# A minibinder against a peptidase C39-like domain

The target was a peptidase C39-like domain-containing protein from the Chryseobacterium group: MKYLFCLLCLIIIGCNKSKVESDNNVISEKLEIKKIPYKEFLMSINKKTAEEKKNYLFKFINYDVPNYWMSTPWSFNGTSREPQKSTIACGYFVTNTLTDFGFDINRTYLAQQASSVMIKKLCKNIKYFSSREDLEKYILSENKNQVYIVGLDFHTGFITRDNKDTYFIHSNYIKNKAVVKELTQASQALNASKTFMIGTLNY

The starting minibinder had 73 residues: NILEIVEKILKYLAEHANFSNPSIKFEYNTVVSLVPLIKAAIEEDDEETVENLAKMFFKYAKELLKEMEEDAQ

A model of the two together, with the target as the first chain:
């Protein structure tokens, strides 16, 4: 409790003081993809039919979003519409990227709600867990190549199941305060949470 | 004064929430998680952060109360 309190205090006080450690277990997955400008990329997404988007959502969240958004700085009030332009908070990272993909949502309203409100509105098959290990067991018992939204005590982001690996893709508020893609078992944000709410995201 | 209001609301939530409902349990934990943050902001004399966190606390507490009412039906 007091340890978690100290971490949370750093978030509130220290929009500017945050250095815990720079150790980041982000997966060094390198995608050799020709990187066109983000707006141009989104035009190609917007040309997809609804059926094509249903089949593309996993690749978009698991590969394209990290490819563009990785290292975009986090801030408590960050609302950046574009990667690398300014800072982005955890809720806005989720609702902004989903708006960009073509979900019909109120980006700002949902980003400002508790993660439970966002998950109930956007997801199906909602489950609750009290440990990261049980959360991971659930995901690994499900279909491969799935996208989830997860809610933590006071944080949110995407989880993807990529074959046998599970990734947390989020605007990270602990240690390297930026958008990251990391293995769930290596995530300090997941390890810091006492409760977990997860929903399956489909287009 | 803000802490006094916050703690009264938490006492009400703790006394009336059905913690066997996992959604209510999750949302309660979200609301509780804001209290240490508000306390820290007060200690730092950061009035803007206190105001912002208090607004979040009341918003999240209101959402929890709505779910508690639905659960009781």
């Amino acid at each position: 409790m007091k340890y978690l309190f100290c971490l949370l205090c750093l978030i509130i006080i220290g929009c500017n003081k945050s250095k815990v450690e720079s150790d980041n277990n982000v997966i060094s997955e390198k995608l050799e993809i020709k990187k066109i400008p983000y707006k141009e990329f989104l035009m190609s997404i917007n040309k997809k039919t609804a059926e094509e988007k249903k089949n593309y959502l996993f690749k978009f969240i698991n590969y394209d979003v990290p490819n563009y958004w990785m290292s975009t700085p986090w801030s408590f009030n960050g609302t950046s519409r574009e990667p690398q332009k300014s800072t982005i908070a955890c809720g806005y990272f989720v609702t902004n990227t989903l708006t960009d993909f073509g979900f019909d949502i109120n980006r700002t309203y949902l980003a400002q709600q508790a993660s439970s409100v966002m998950i109930k509105k956007l997801c199906k098959n909602i489950k609750y867990f009290s440990s990261r290990e049980d959360l991971e067991k659930y995901i690994l018992s499900e279909n491969k190549n799935q996208v989830y939204i997860v809610g933590l005590d006071f944080h949110t982001g995407f989880i993807t199941r990529d074959n046998k690996d599970t990734y947390f893709i989020h605007s990270n508020y602990i240690k390297n305060k930026a958008v990251v893609k990391e293995l769930t078992q290596a995530s300090q944000a997941l390890n810091a949470s006492k409760t977990f709410m997860i929903g399956t995201l489909n287009y | 004064n803000i802490l006094e209001i916050v703690e009264k609301i938490l006492k009400y939530l703790a006394e009336h929430a059905n913690f066997s409902n996992p959604s209510i349990k999750f949302e309660y934990n979200t609301v509780v998680s804001l209290v240490p943050l508000i306390k820290a902001a007060i200690e730092e004399d950061d009035e803007e952060t206190v105001e912002n966190l208090a607004k979040m606390f009341f918003k999240y507490a209101k959402e929890l109360l709505k779910e508690m009412e639905e659960d009781a039906q």

The binder met the target with helices 2 and 3. On helix 2, F26 lay against a patch formed by target S116, Y128, G151, L152, T195, F196 and M197, while L34 and L37 rested on target loop residue F154. Helix 3 ran past target F76, Q112 to A114, V117 and K120.

All structures and binding effects described here were computed, and none was measured. Each design was built from, and compared with, the best one so far, called the baseline.

## Helix 2 and the patch around target L152

The first design, F26M with E27M, was predicted to bind worse. M26 still reached target G151, L152, T195 and M197, but lost the ring's contacts with S116, Y128 and F196. M27 touched target A114, giving up glutamate's hydrogen bond to S116 and salt bridge to K120. Either swap could have been responsible.

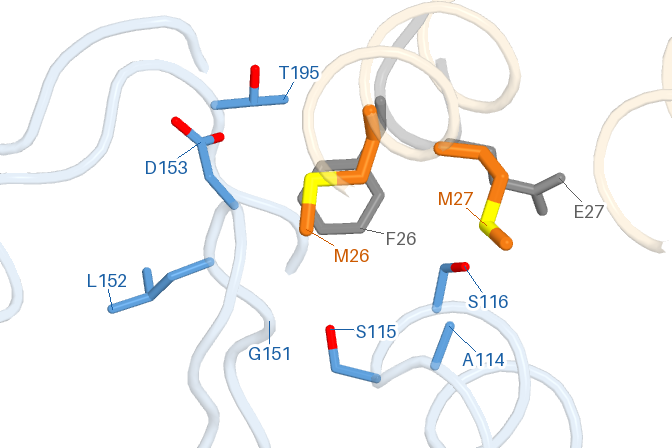
F26M and E27M near target A114, S116 and L152, with old side chains gray, new ones orange and target residues blue. The close-ups each come from a single predicted structure, whose polar contacts are dashed; some don't hold up in repeat predictions, and the text doesn't count them.

Pairing S23M with F26V greatly reduced predicted binding. S23 had hydrogen-bonded to target K120 and Y128, which methionine is poorly suited to do, and valine has much less reach than phenylalanine. The binder could not be placed reliably, so these explanations remained inferences.

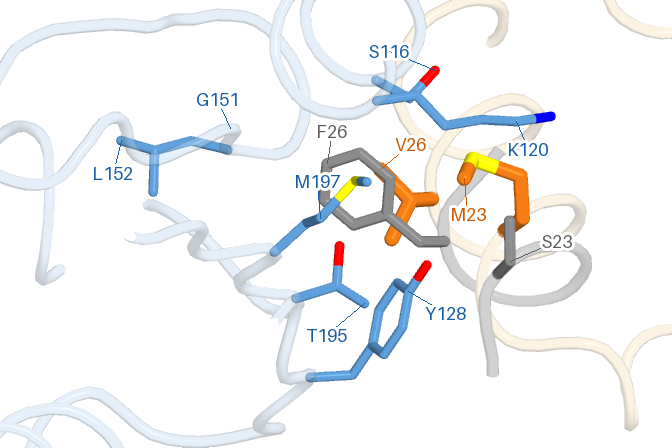
S23M and F26V with target K120, Y128, L152 and M197.

F26L, combined with Y60I on helix 3, was predicted to be very harmful. No dependable arrangement of the complex emerged. The design lacked both the F26 ring and the Y60 ring, which had lain against target Q113, A114 and F154. Smaller aliphatic side chains may have left those surfaces poorly covered.

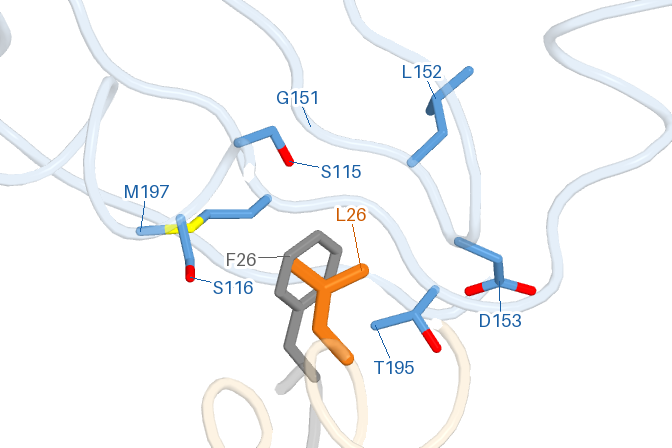
F26L with target G151, L152, T195 and M197.

## Helix 3 along target Q112 to A114

K59V together with Y60F improved predicted binding and became the baseline. Lysine's hydrogen bond to the backbone of target Q112 gave way to valine resting against Q113. F60 kept the tyrosine's contacts with target Q113 and A114, though not F154.

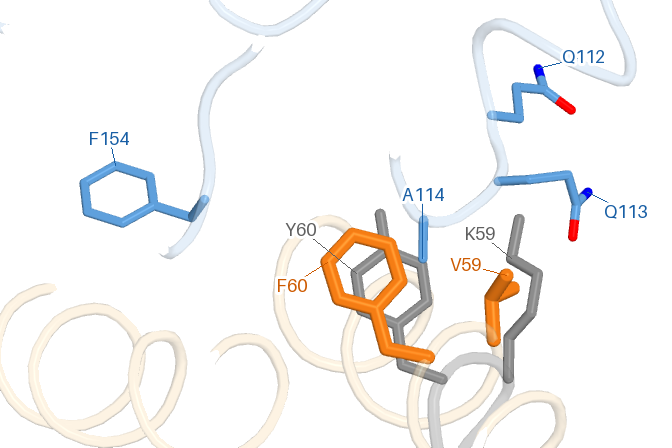
K59V and Y60F beside target Q112, Q113, A114 and F154.

F60Y, which restored the tyrosine, was expected to enhance affinity further and was kept. The ring now touched target A114 but no longer Q113, so the contacts did not explain the gain. However, the baseline now differed from the start only by K59V, which isolated that swap as helpful in the predictions. Perhaps a compact side chain settled against this loop more readily than a flexible lysine.

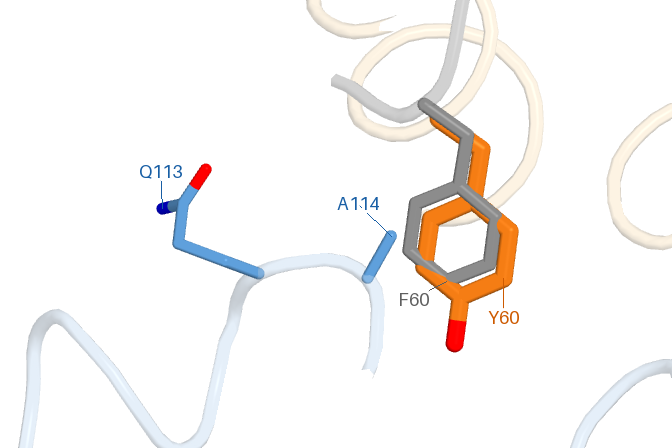
F60Y beside target Q113 and A114.

## Helix 2 near target D153 and T195

With N29S and T30G, the next design was predicted to bind better, and both swaps were carried forward. S29 kept asparagine's packing against target T195 and added hydrogen bonds to D153 and T195. T30 had leaned on target D153, whereas glycine only grazed it.

Elsewhere, binder Y60 gained contact with target F154, and E63 with A114. Binder F26 and E27 stopped packing against target S116, and E27 lost its salt bridge to K120. Smaller side chains may have let the binder settle differently, although neither swap could be credited alone.

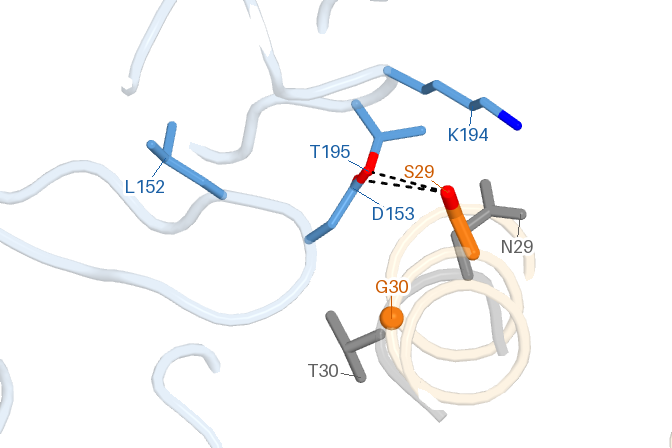
N29S and T30G with target L152, D153, K194 and T195.

F26H left predicted binding essentially unchanged and was not adopted. Histidine covered the same target patch apart from G151, and it formed a hydrogen bond to T195 while binder S29 lost its own. A flat ring seemed to suit this position even when it was polar.

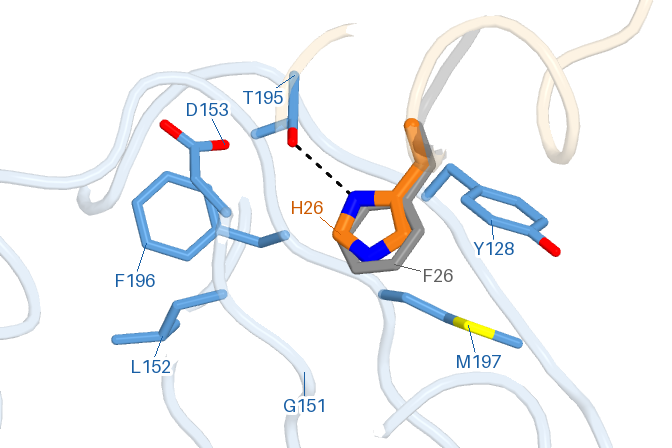
F26H among target Y128, L152, T195, F196 and M197.

S29T with L37R was predicted to be harmless but no improvement, so the baseline stood. T29 stayed against target T195 without serine's hydrogen bonds. Farther along helix 2, R37 preserved leucine's contact with target F154 and added a hydrogen bond to Y173. Gains and losses may have cancelled, or both may have been small.

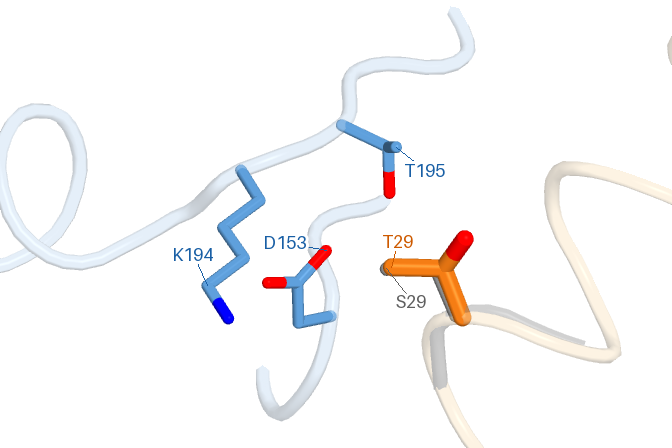
S29T beside target D153, K194 and T195.

## The two contact helices and the loop between them

The combination of G30S and V59I was expected to reduce affinity. S30 hydrogen-bonded to the backbone of target D153, and I59 met Q113 as valine had. Binder E27 recovered its salt bridge to target K120, but S33 and Y60 lost contact with F154, and E63 with A114. Added bulk at one or both positions appeared to undo the earlier shift.

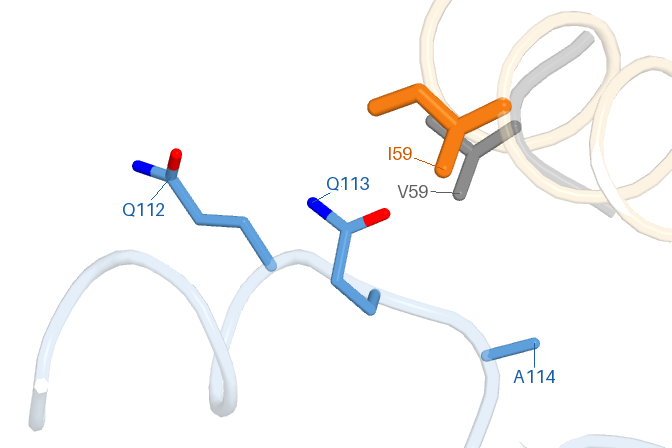
V59I beside target Q112, Q113 and A114.

D45G, in the loop between helices 2 and 3, made no appreciable difference to predicted binding and was not kept. Neither aspartate nor glycine had any lasting contact with the target.

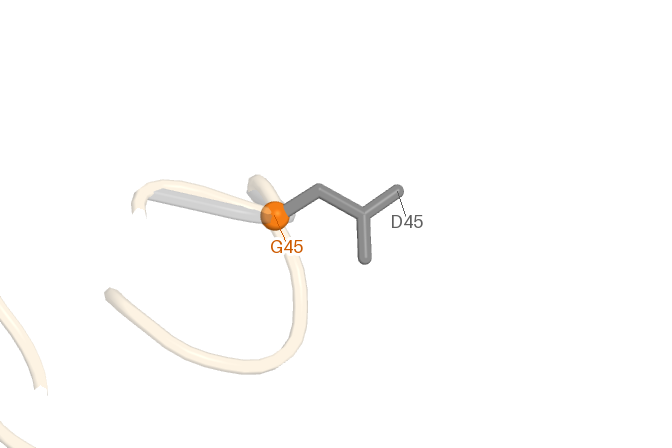
D45G, with the old binder laid onto the new pose and no target residue near enough to draw.

The Y60Q design was predicted to bind about as well as the baseline, which stayed in place. The ring's packing against target A114 and F154 was exchanged for a hydrogen bond to the D153 backbone. Position 60 thus did not seem to require a ring. A polar tip, which tyrosine and glutamine share and phenylalanine lacks, may have been useful there.

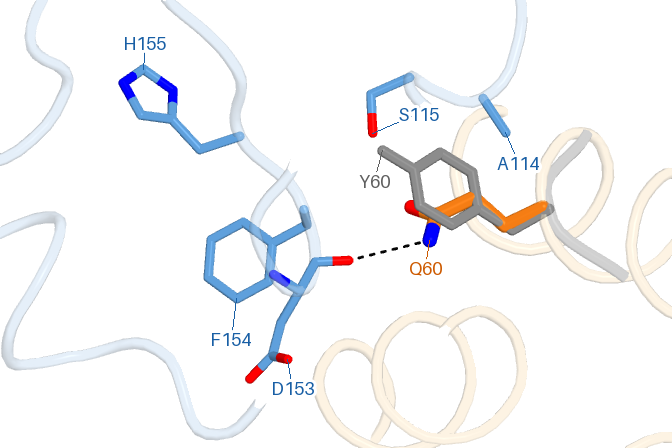
Y60Q with target A114, D153 and F154.

Predicted binding was also unchanged by S23A with S33A, both on helix 2, and the baseline kept its serines. A23 still touched target Y128 but could not hydrogen-bond to it or to K120. A33 lay against target D153 and F154 as serine had, and binder M56 gained contact with F154. The hydroxyls appeared dispensable.

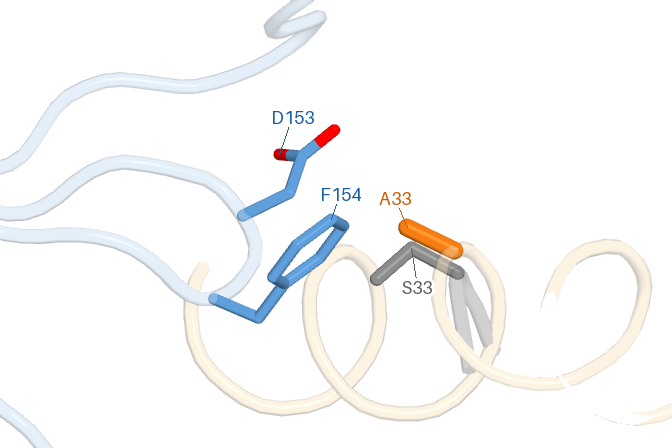
S33A beside target D153 and F154.

F26L, this time alone, was predicted to bind far worse. Phenylalanine had spanned target Y128, G151, L152, T195, F196 and M197, whereas the leucine variant had no trustworthy placement. Since polar histidine had been tolerated and hydrophobic leucine was not, a flat aromatic shape probably mattered more than hydrophobicity. That reading also fitted the earlier designs with methionine and valine.

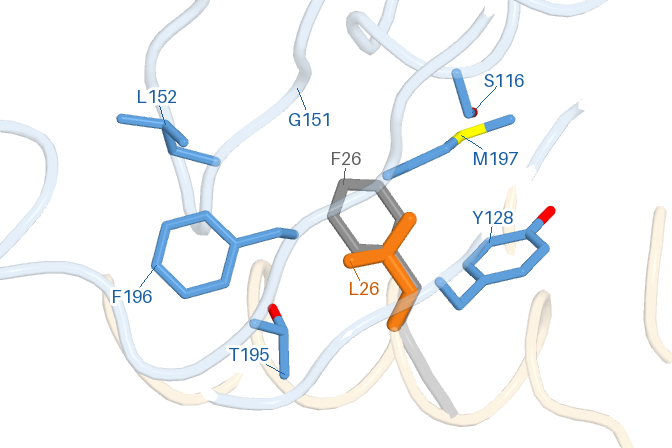
F26L laid onto the earlier design's pose, with target Y128, L152, F196 and M197.

L34D on helix 2 with E67K on helix 3 was expected to reduce affinity sharply, and the binding geometry became uncertain. L34 had offered a nonpolar surface to target F154, and aspartate put a charge there. E67 had formed a salt bridge with target K120, which lysine would tend to repel. Both were plausible causes, but their effects were not separated.

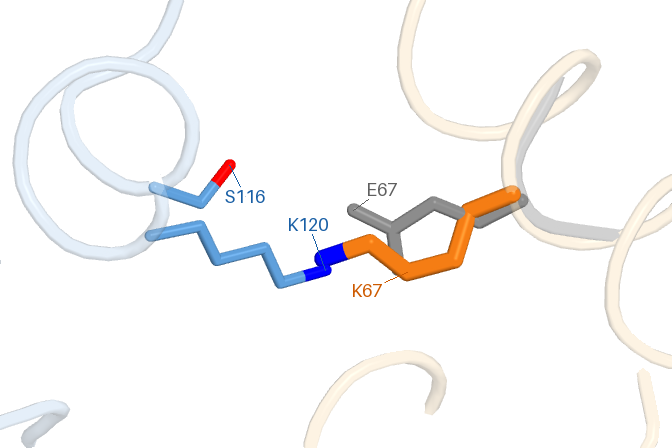
E67K laid onto the earlier design's pose, with target S116 and K120.

G30T and V59K, both returns to starting residues, were together predicted to be very harmful. T30 again pressed on target D153, and K59 regained its hydrogen bond to the Q112 backbone. Binder E27 once more paired with target K120, but Y60 lost F154, E63 lost A114, and N52 lost a hydrogen bond to target N77. N29S, the only remaining change from the start, was evidently not enough to hold the baseline's arrangement.

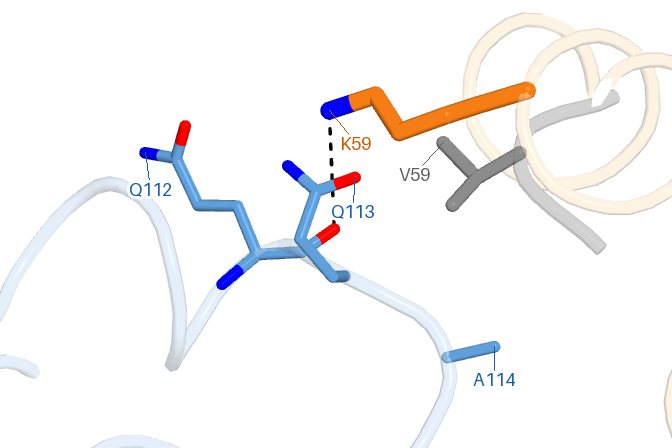
V59K beside target Q112, Q113 and A114.

E63Q on helix 3 was predicted to be neutral and was not retained. Glutamine lay against target A114 and V117 just as glutamate had, suggesting that this contact did not depend on charge.

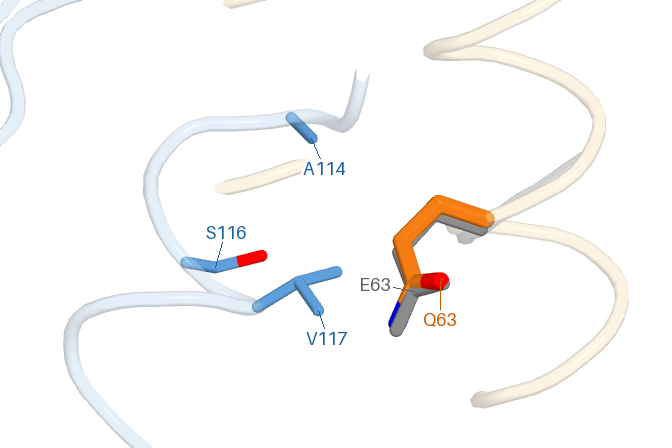
E63Q with target A114, S116 and V117.

## The whole interface

The best design carried N29S, T30G and K59V. It was predicted to bind far better than the start, and its interface was modelled with confidence.

Its sequence was: NILEIVEKILKYLAEHANFSNPSIKFEYSGVVSLVPLIKAAIEEDDEETVENLAKMFFVYAKELLKEMEEDAQ

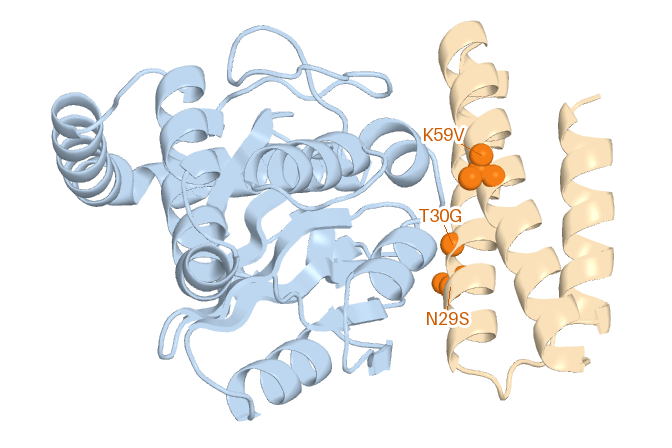
The final complex, with the target pale blue, the binder pale orange and side chains that differ from the start as orange spheres.

The predictions favored a flat ring, phenylalanine or histidine, at binder position 26, facing the patch around target L152. They also favored compact valine at 59 against target Q113, and serine at 29 paired with glycine at 30 beside target D153 and T195. At position 60, tyrosine was preferred to phenylalanine, and glutamine served about as well as tyrosine. Positions 23, 33, 37, 45 and 63 tolerated the swaps tried.

On the weaker evidence of paired swaps, the predictions favored keeping a nonpolar residue at 34 for target F154 and an acidic one at 67 for target K120, and avoiding added bulk at 30 and 59 together. Their clearest warning was against an aliphatic side chain at 26.